The target was a bacterial acyl-CoA synthetase, possibly a single domain of it, with this sequence: MKPLKEIAQVIRSKNSGPFEITFDIIFKSLADYQQFLESGALTPGIVAELYQAPEEDIITFEGFEAARGLKITLPRPWQQGSIGESDMHGSQQYALLLDIQVPWS

The starting binder was an antibody Fv with these chains: VH: QVQLVQSGAEVKKPGSSVKVSCKASGGTFSDYDIHWVRQAPGQGLEYLGYIDLDGGFTNYNEKFKGRVTITADKSTSTAYMELSSLRSEDTAVYYCARDDTYKGDNAFDYWGQGTMVTVSS VL: DVVMTQSPLSLPVTLGQPASISCRSSQSLQVKDVPTLLYWFQQRPGQSPRRLIYKASNRDSGVPDRFSGSGSGTDFTLKISRVEAEDVGVYYCMQAYEIQRTFGQGTKLEIK

The two are predicted to dock like this:
């Protein structure tokens, strides 16, 4: 088992609108990308549980082979710039992805 | 439609730096990665690295050992490549090319016109 | 790094005759259920490179149907069924299997 942060080349998030946040997980090679997808370590159900969102509310969960990456878009739990929000650009929301344990050999 | 227009030719001395610009028009700038490739006279193509225009992430060819820096300015739809500690072997045409990672199959479908950088000792 | 090796490096061809350019990768570019990220470019004299073929075998829009790409694993081929004068230039393969793209050395096609 390895944490996703040790496998992926890039893990990032960004607000993609006032009500949406997008995550990108980019791998060094196409083989790593495919091995990750086949591992089952991240699915729409796991994303839903991790971010406490209904699975049916996941807007995007798509692989992009030419990018060697996976894109995930979720509705935000709060509006951008709301009182109490500390990450107005959504750039730190990816932290929950970093320690996902992946069966990796 | 999509165009990548680069800055003009440069003549530099060894030990100096050069910064080449690549202005994109057409399409949605933030959906692209801008890649940099160079070609020494009479030689083949050599990959330098890229910037993801959405998040500002970069990845560089390790061969250049931190001499290359790639940046972008979203307000002007312009990417920049800076190469420092120039040597005569850095004399080349420098190209930018786009990769639309969000649409999946647009790897290097558009190229800039190239910028000749001459490093003379 | 994935090393891309082209052959031949120089290819003189008679007008109207076929041409074939080989590209070999230092490791397999094939991944189950995923397109092969192998690309072909043409660089005419004095011009920027132009993409001809994407994902090993798909011809770009505006590229004549006399150009075709094929191959899998480590061995790839660009074919021109009938060479025309406008085909003069240097041809490069490139892999995007890794973030760090690498190119073949180039094949210079000339009319003899």
């Amino acid at each position: 088992m390895k944490p996703l942060k040790e496998i992926a080349q890039v893990i990032r998030s960004k607000n993609s609108g006032p009500f949406e946040i997008t995550f990108d997980i980019i791998f060094k090679s196409l083989a790593d990308y495919q091995q990750f997808l086949e591992s089952g370590a991240l699915t729409p159900g796991i994303v839903a549980e991790l971010y406490q969102a209904p699975e049916e509310d996941i807007i995007t969960f798509e692989g992009f082979e030419a990018a060697r990456g996976l894109k995930i878009t979720l509705p935000r739990p709060w509006q951008q710039g709301s009182i109490g929000e500390s990450d107005m650009h959504g750039s730190q929301q990816y932290a929950l992805l970093l320690d996902i344990q992946v069966p990796w050999s | 439609q999509v165009q990548l227009v680069q800055s003009g030719a440069e003549v530099k001395k060894p030990g100096s730096s050069v910064k080449v610009s690549c202005k994109a028009s057409g399409g949605t700038f933030s959906d692209y990665d801008i890649h940099w490739v160079r070609q020494a006279p009479g030689q083949g193509l050599e990959y330098l690295g890229y910037i993801d225009l959405d998040g500002g992430f970069t990845n560089y060819n390790e061969k250049f050992k931190g001499r290359v820096t790639i940046t972008a300015d979203k307000s002007t739809s312009t990417a920049y490549m800076e190469l420092s500690s120039l040597r005569s072997e850095d004399t080349a045409v420098y190209y930018c090319a786009r990769d639309d990672t969000y649409k999946g199959d647009n790897a290097f479908d558009y190229w800039g016109q190239g910028t000749m950088v001459t490093v003379s000792s | 790094d994935v090393v891309m090796t082209q052959s031949p490096l120089s290819l003189p061809v008679t007008l109207g005759q076929p041409a074939s350019i080989s590209c070999r990768s230092s490791q397999s570019l094939q991944v189950k259920d995923v397109p092969t990220l192998l690309y072909w470019f043409q660089q005419r004299p004095g011009q920027s490179p132009r993409r001809l073929i994407y994902k090993a075998s798909n011809r770009d829009s505006g590229v004549p149907d006399r150009f075709s790409g094929s191959g899998s694993g480590t061995d790839f081929t660009l074919k021109i069924s009938r060479v025309e004068a406008e085909d003069v230039g240097v041809y490069y393969c490139m892999q995007a299997y890794e973030i760090q793209r690498t190119f073949g050395q180039g094949t210079k096609l000339e009319i003899k």

The site combined a helical surface, including target L30, A31, Q34 and E65 to A67, with loop residues K28 and S29 and with strands bearing R12, K14, D24, R68 and K71. Binder residues are marked VH or VL and numbered sequentially along each chain. All structures and binding outcomes described here were predicted by computation, and none was measured.

The first trial took the starting design as the current lead and made the substitution VL E98R in CDR-L3, where the glutamate only grazed target K28, S29 and R68. The mutation was predicted to compromise affinity and was dropped. No reliable bound arrangement emerged. Reversing the charge probably replaced a loose attraction to two basic target residues with repulsion.

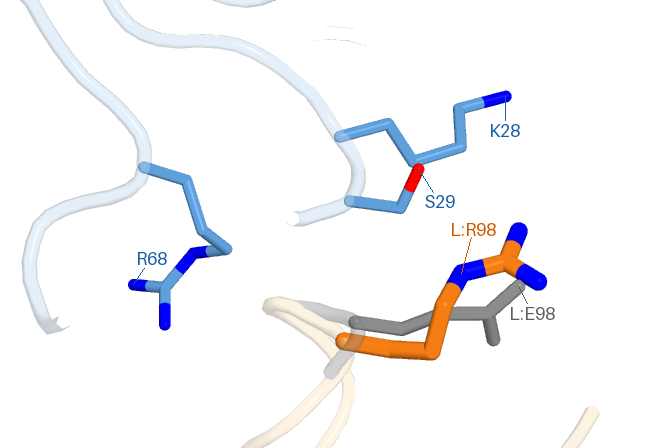
VL E98R is shown with the old side chain in gray, the new one in orange and target K28, S29 and R68 in blue. Only one of the repeated predictions is pictured each time, with dashes for its possible hydrogen bonds; only those that persist from model to model count as bonds in the text.

The second trial, VL P35Y, replaced a CDR-L1 proline that rested against target E65. Due to this substitution, the modelled interaction was undermined, and proline stayed. The variant could not be placed on the target with confidence. Proline restricts the backbone, so its removal may have loosened a loop shape suited to the site.

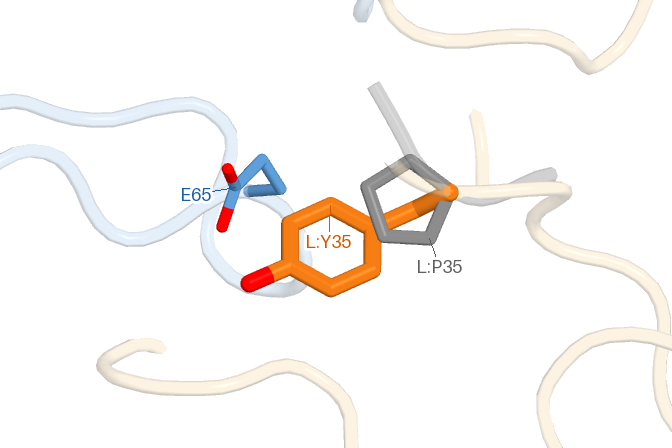
VL P35Y is laid onto the earlier design's pose beside target E65.

The third trial, VH D52E, lengthened a CDR-H2 aspartate that lay against target R12 and formed a salt bridge with it. When glutamate was put into the binder, predicted affinity held, and the current lead was retained. Glutamate kept the salt bridge but came near the like charge of target D24. Elsewhere, VH D54 lost a backbone hydrogen bond to target K14 and VH T101 lost its packing with target A67, while an unfavorable approach of VH K74 to target K14 disappeared. These changes may have roughly cancelled.

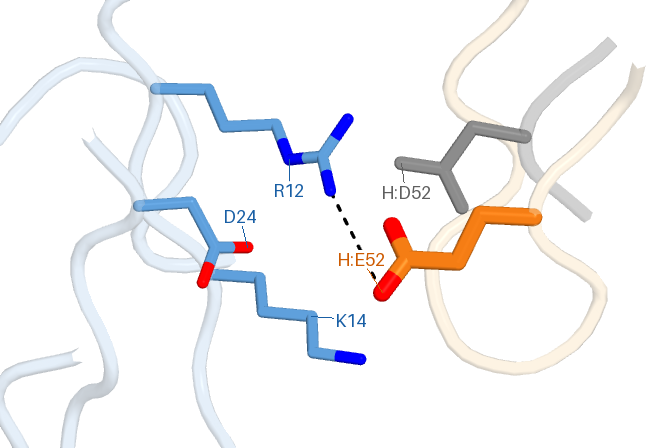
VH D52E is shown with target R12, K14 and D24.

In the fourth trial, VH D54Q neutralized a CDR-H2 aspartate that made a salt bridge and a backbone hydrogen bond to target K14 but also sat near target D24. The result was about the same computed affinity, and the substitution was not kept. Glutamine only brushed target R12, K14 and K71, and packing was lost between VH D52 and target R12 and between VL V34 and target Q34. Relief from the neighboring acid plausibly offset the lost attractions.

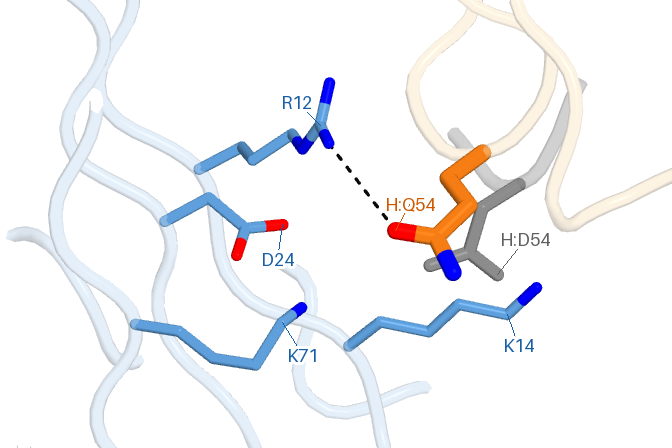
VH D54Q is shown with target R12, K14, D24 and K71.

The fifth trial, VH T101S, removed a methyl group from a CDR-H3 threonine that leaned on target A67. Following this substitution, predicted binding was essentially unaltered, and threonine remained. Serine made only marginal contact with target F64 and A67, and the backbone hydrogen bond between VL K32 and target Q34 was lost. The threonine's packing apparently contributed little.

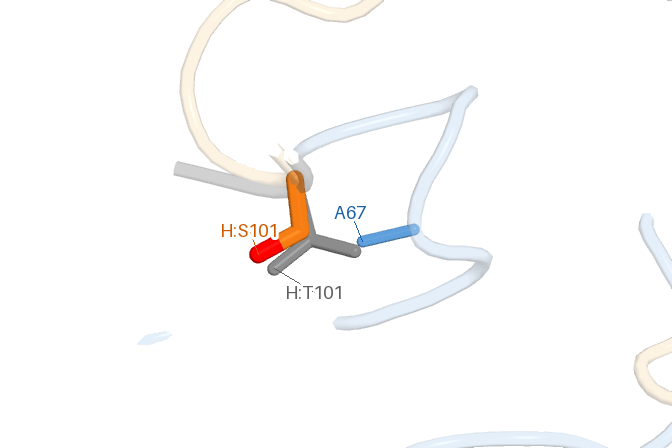
VH T101S is shown beside target A67.

The sixth trial made VL Y97I in CDR-L3. The tyrosine lay across target S29, L30 and A31, and its backbone formed a hydrogen bond with that of target L30. The mutation compromised predicted affinity and was discarded. No dependable model of the complex resulted. Isoleucine, which branches close to the backbone, probably could not cover this surface as a flat ring did, and it may have disturbed the backbone pairing.

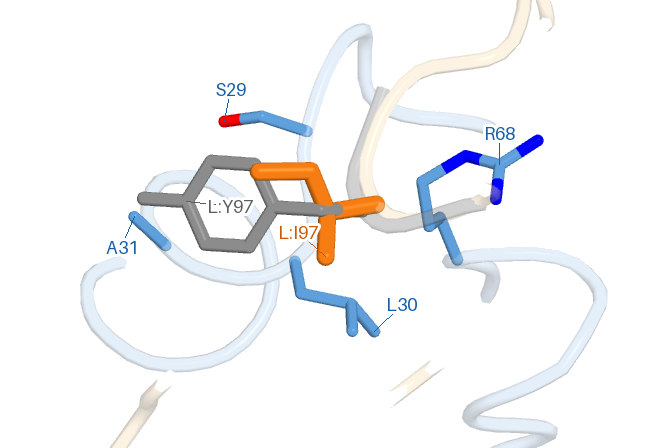
VL Y97I is shown with target S29, L30, A31 and R68.

The seventh trial returned to the threonine beside target A67 with VH T101W. Due to the tryptophan, the interaction was predicted to be undermined, and the current lead stood. The variant's position on the target was uncertain. Since serine had been tolerated, the likelier cause was difficulty in housing a broad, rigid ring, more than the loss of threonine itself.

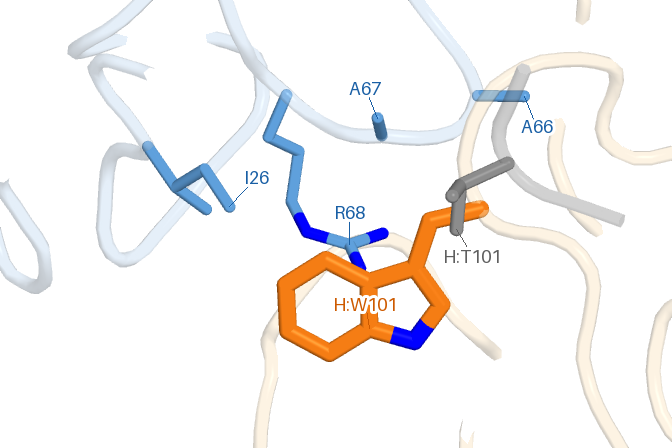
VH T101W is shown with target I26, A66, A67 and R68.

The eighth trial, VL P35S, put a small polar residue in place of the CDR-L1 proline that contacted target E65. When serine was put into the binder, predicted affinity fell, and proline was again retained. There was no trustworthy complex to inspect. With both a large and a small replacement faring worse, the proline's own ring and backbone restraint seemed to be what mattered.

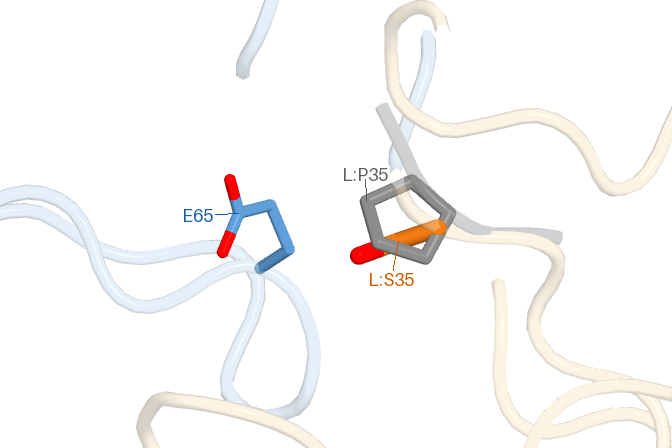
VL P35S is laid onto the earlier design's pose beside target E65.

The ninth trial, VL V34L, extended a CDR-L1 valine that touched target L30, Q34 and E65. As a result, predicted affinity increased, and the variant became the current lead. Leucine preserved those contacts and also reached target Y33, suggesting that the longer nonpolar side chain filled the helical surface more completely. Across the interface, target K14 lost both its backbone hydrogen bond with VH D54 and its unfavorable proximity to VH K74.

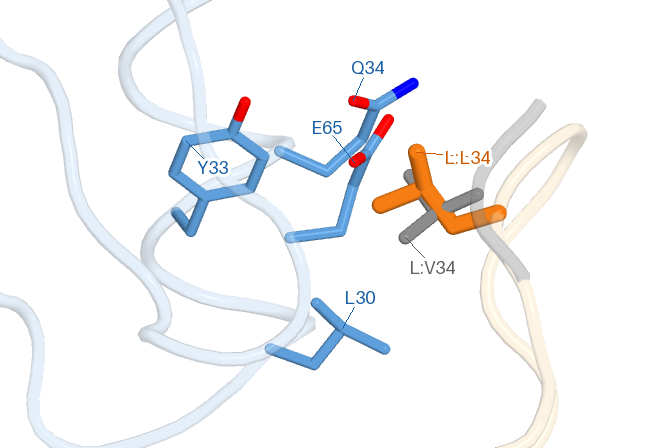
VL V34L is shown with target L30, Y33, Q34 and E65.

The tenth trial added VL L37V to the new lead, shortening a CDR-L1 leucine that nestled against target L30 and A66. Following this substitution, predicted binding was greatly reduced, and leucine was kept. No convincing bound structure was obtained. Valine is also hydrophobic, so the loss probably reflected its shorter reach or different branching.

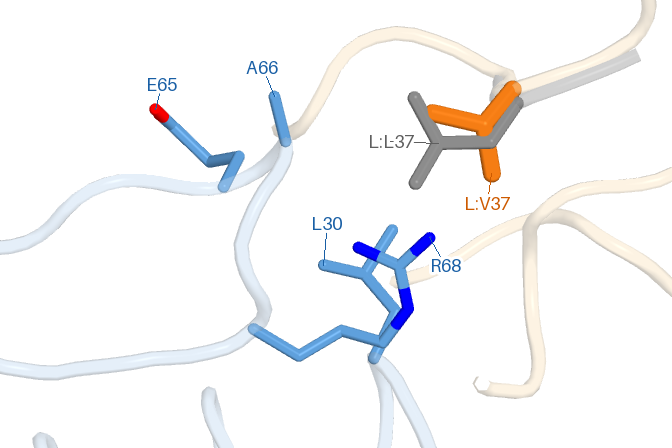
VL L37V is shown with target L30, E65, A66 and R68.

The eleventh trial made VH T101R in CDR-H3, where the threonine of the current lead only skimmed target A67. The mutation spared predicted affinity but offered no clear gain and was not adopted. Arginine came close to the like charge of target R12 without an evident net cost. Unlike tryptophan, it is flexible and may have bent to fit the available space.

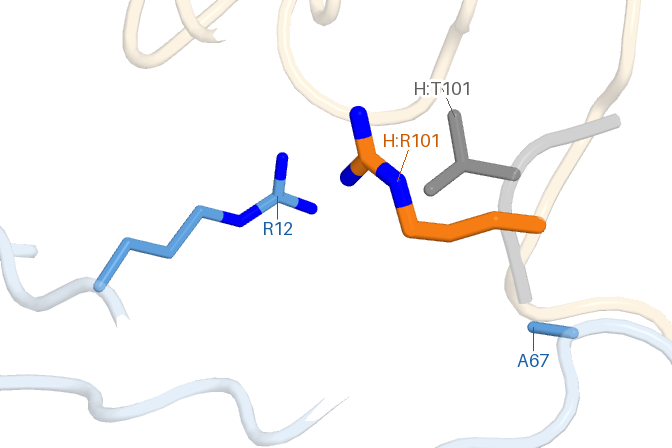
VH T101R is shown with target R12 and A67.

The twelfth trial, VL I99E, replaced a CDR-L3 isoleucine that pressed against target K28 and shared a backbone-to-backbone hydrogen bond with it. Due to this substitution, the modelled interaction was severely undermined, and the variant was set aside. Its binding geometry could not be established. Although an acid near a lysine might seem attractive, glutamate probably sacrificed nonpolar packing and put a charge where it was costly to shed water.

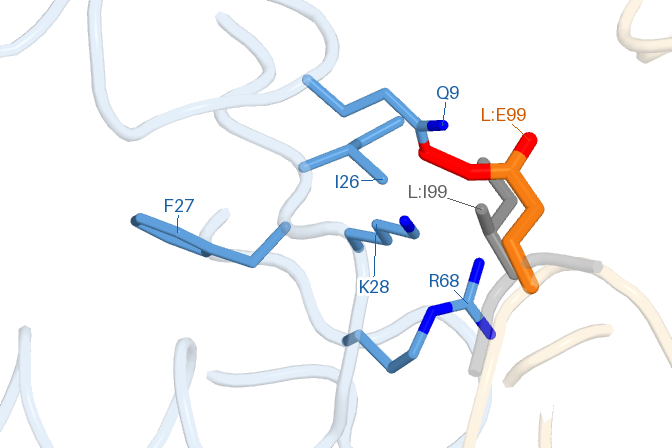
VL I99E is shown with target Q9, I26, F27, K28 and R68.

The thirteenth trial, VL R101H, changed a CDR-L3 arginine that lay near target R68. When histidine was put into the binder, predicted affinity rose, and the substitution joined VL V34L in the current lead. Histidine had only glancing contact with target R68, while VH T101 gained packing against target A66. Being shorter and mostly uncharged at neutral pH, histidine most likely helped by removing the repulsion between two arginines.

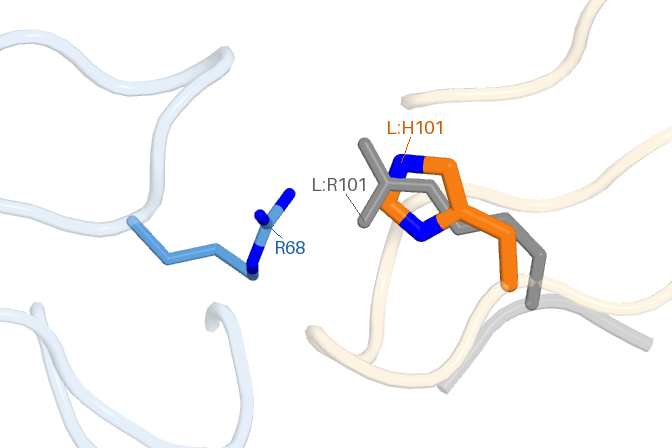
VL R101H is shown beside target R68.

The fourteenth trial, VH D33N, exchanged an acid for its amide at a CDR-H1 position with no persistent target contact. As a result, computed affinity increased, and this substitution was also carried forward. Asparagine made no lasting contact either, so the contacts did not explain the gain. An indirect effect on loop shape or local charge was possible.

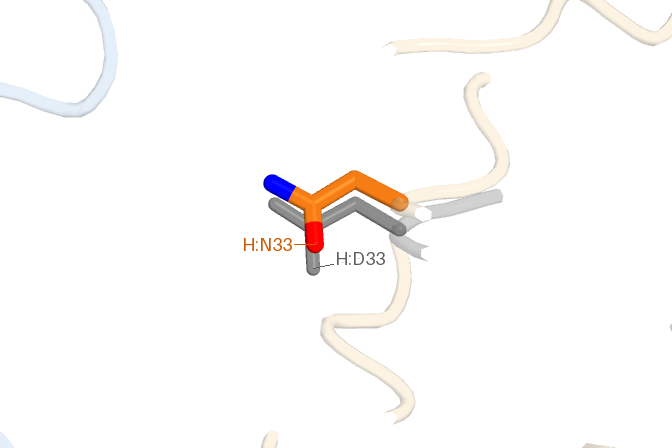
VH D33N is shown with no target residue close enough to be drawn.

The fifteenth trial, VH L53P, replaced a CDR-H2 leucine that scarcely reached target K14. Following this substitution, predicted binding was reduced, and leucine remained. Proline had no consistent target contact, but its neighbors changed partners. VH D52 regained a salt bridge to target R12 that the current lead lacked, and VH D54 settled against target K14 but lost a salt bridge to target K71. VH F57 lost its packing with target D24 and I26. Proline may have reshaped the loop at a cost greater than the new contacts repaid.

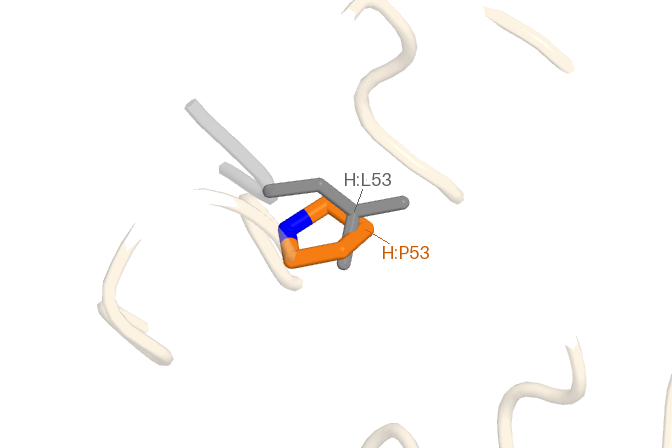
VH L53P is shown with no target residue near enough to be drawn.

The best design combined VL V34L, VL R101H and VH D33N. It had a confidently modelled interface and was predicted to bind far better than the starting antibody. Its sequence was: VH: QVQLVQSGAEVKKPGSSVKVSCKASGGTFSDYNIHWVRQAPGQGLEYLGYIDLDGGFTNYNEKFKGRVTITADKSTSTAYMELSSLRSEDTAVYYCARDDTYKGDNAFDYWGQGTMVTVSS VL: DVVMTQSPLSLPVTLGQPASISCRSSQSLQVKDLPTLLYWFQQRPGQSPRRLIYKASNRDSGVPDRFSGSGSGTDFTLKISRVEAEDVGVYYCMQAYEIQHTFGQGTKLEIK

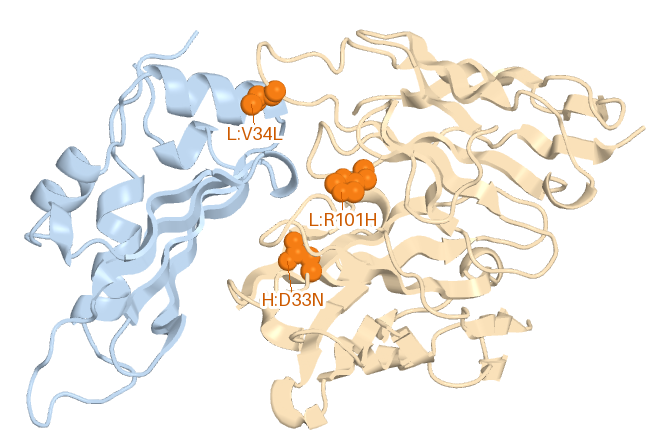
The whole final complex is shown with the target in pale blue, the binder in pale orange and the side chains that differ from the start as orange spheres.

The predictions favored a binder that fitted closely around target L30 and its neighbors. In CDR-L1 this meant nonpolar side chains with sufficient reach, leucine in preference to valine at both VL 34 and VL 37, together with proline at VL 35. In CDR-L3 it meant an aromatic ring at VL 97 and a hydrophobic side chain at VL 99, where the backbone paired with target L30 and K28, respectively. Near target R68, glutamate at VL 98 and histidine at VL 101 were each preferred to arginine.

On the heavy chain, the predictions favored neutral asparagine at VH 33 and tolerated glutamate at VH 52, glutamine at VH 54, and small or flexible residues at VH 101. In the final model, VH F57 covered target V10, R12, D24 and I26, and VH Y102 met target F64 and K71, although neither aromatic residue was tested by substitution. The changes to avoid were a bulky ring at VH 101, proline at VH 53, added positive charge near target R68 and, above all, shortening VL L37 or placing an acid at VL 99.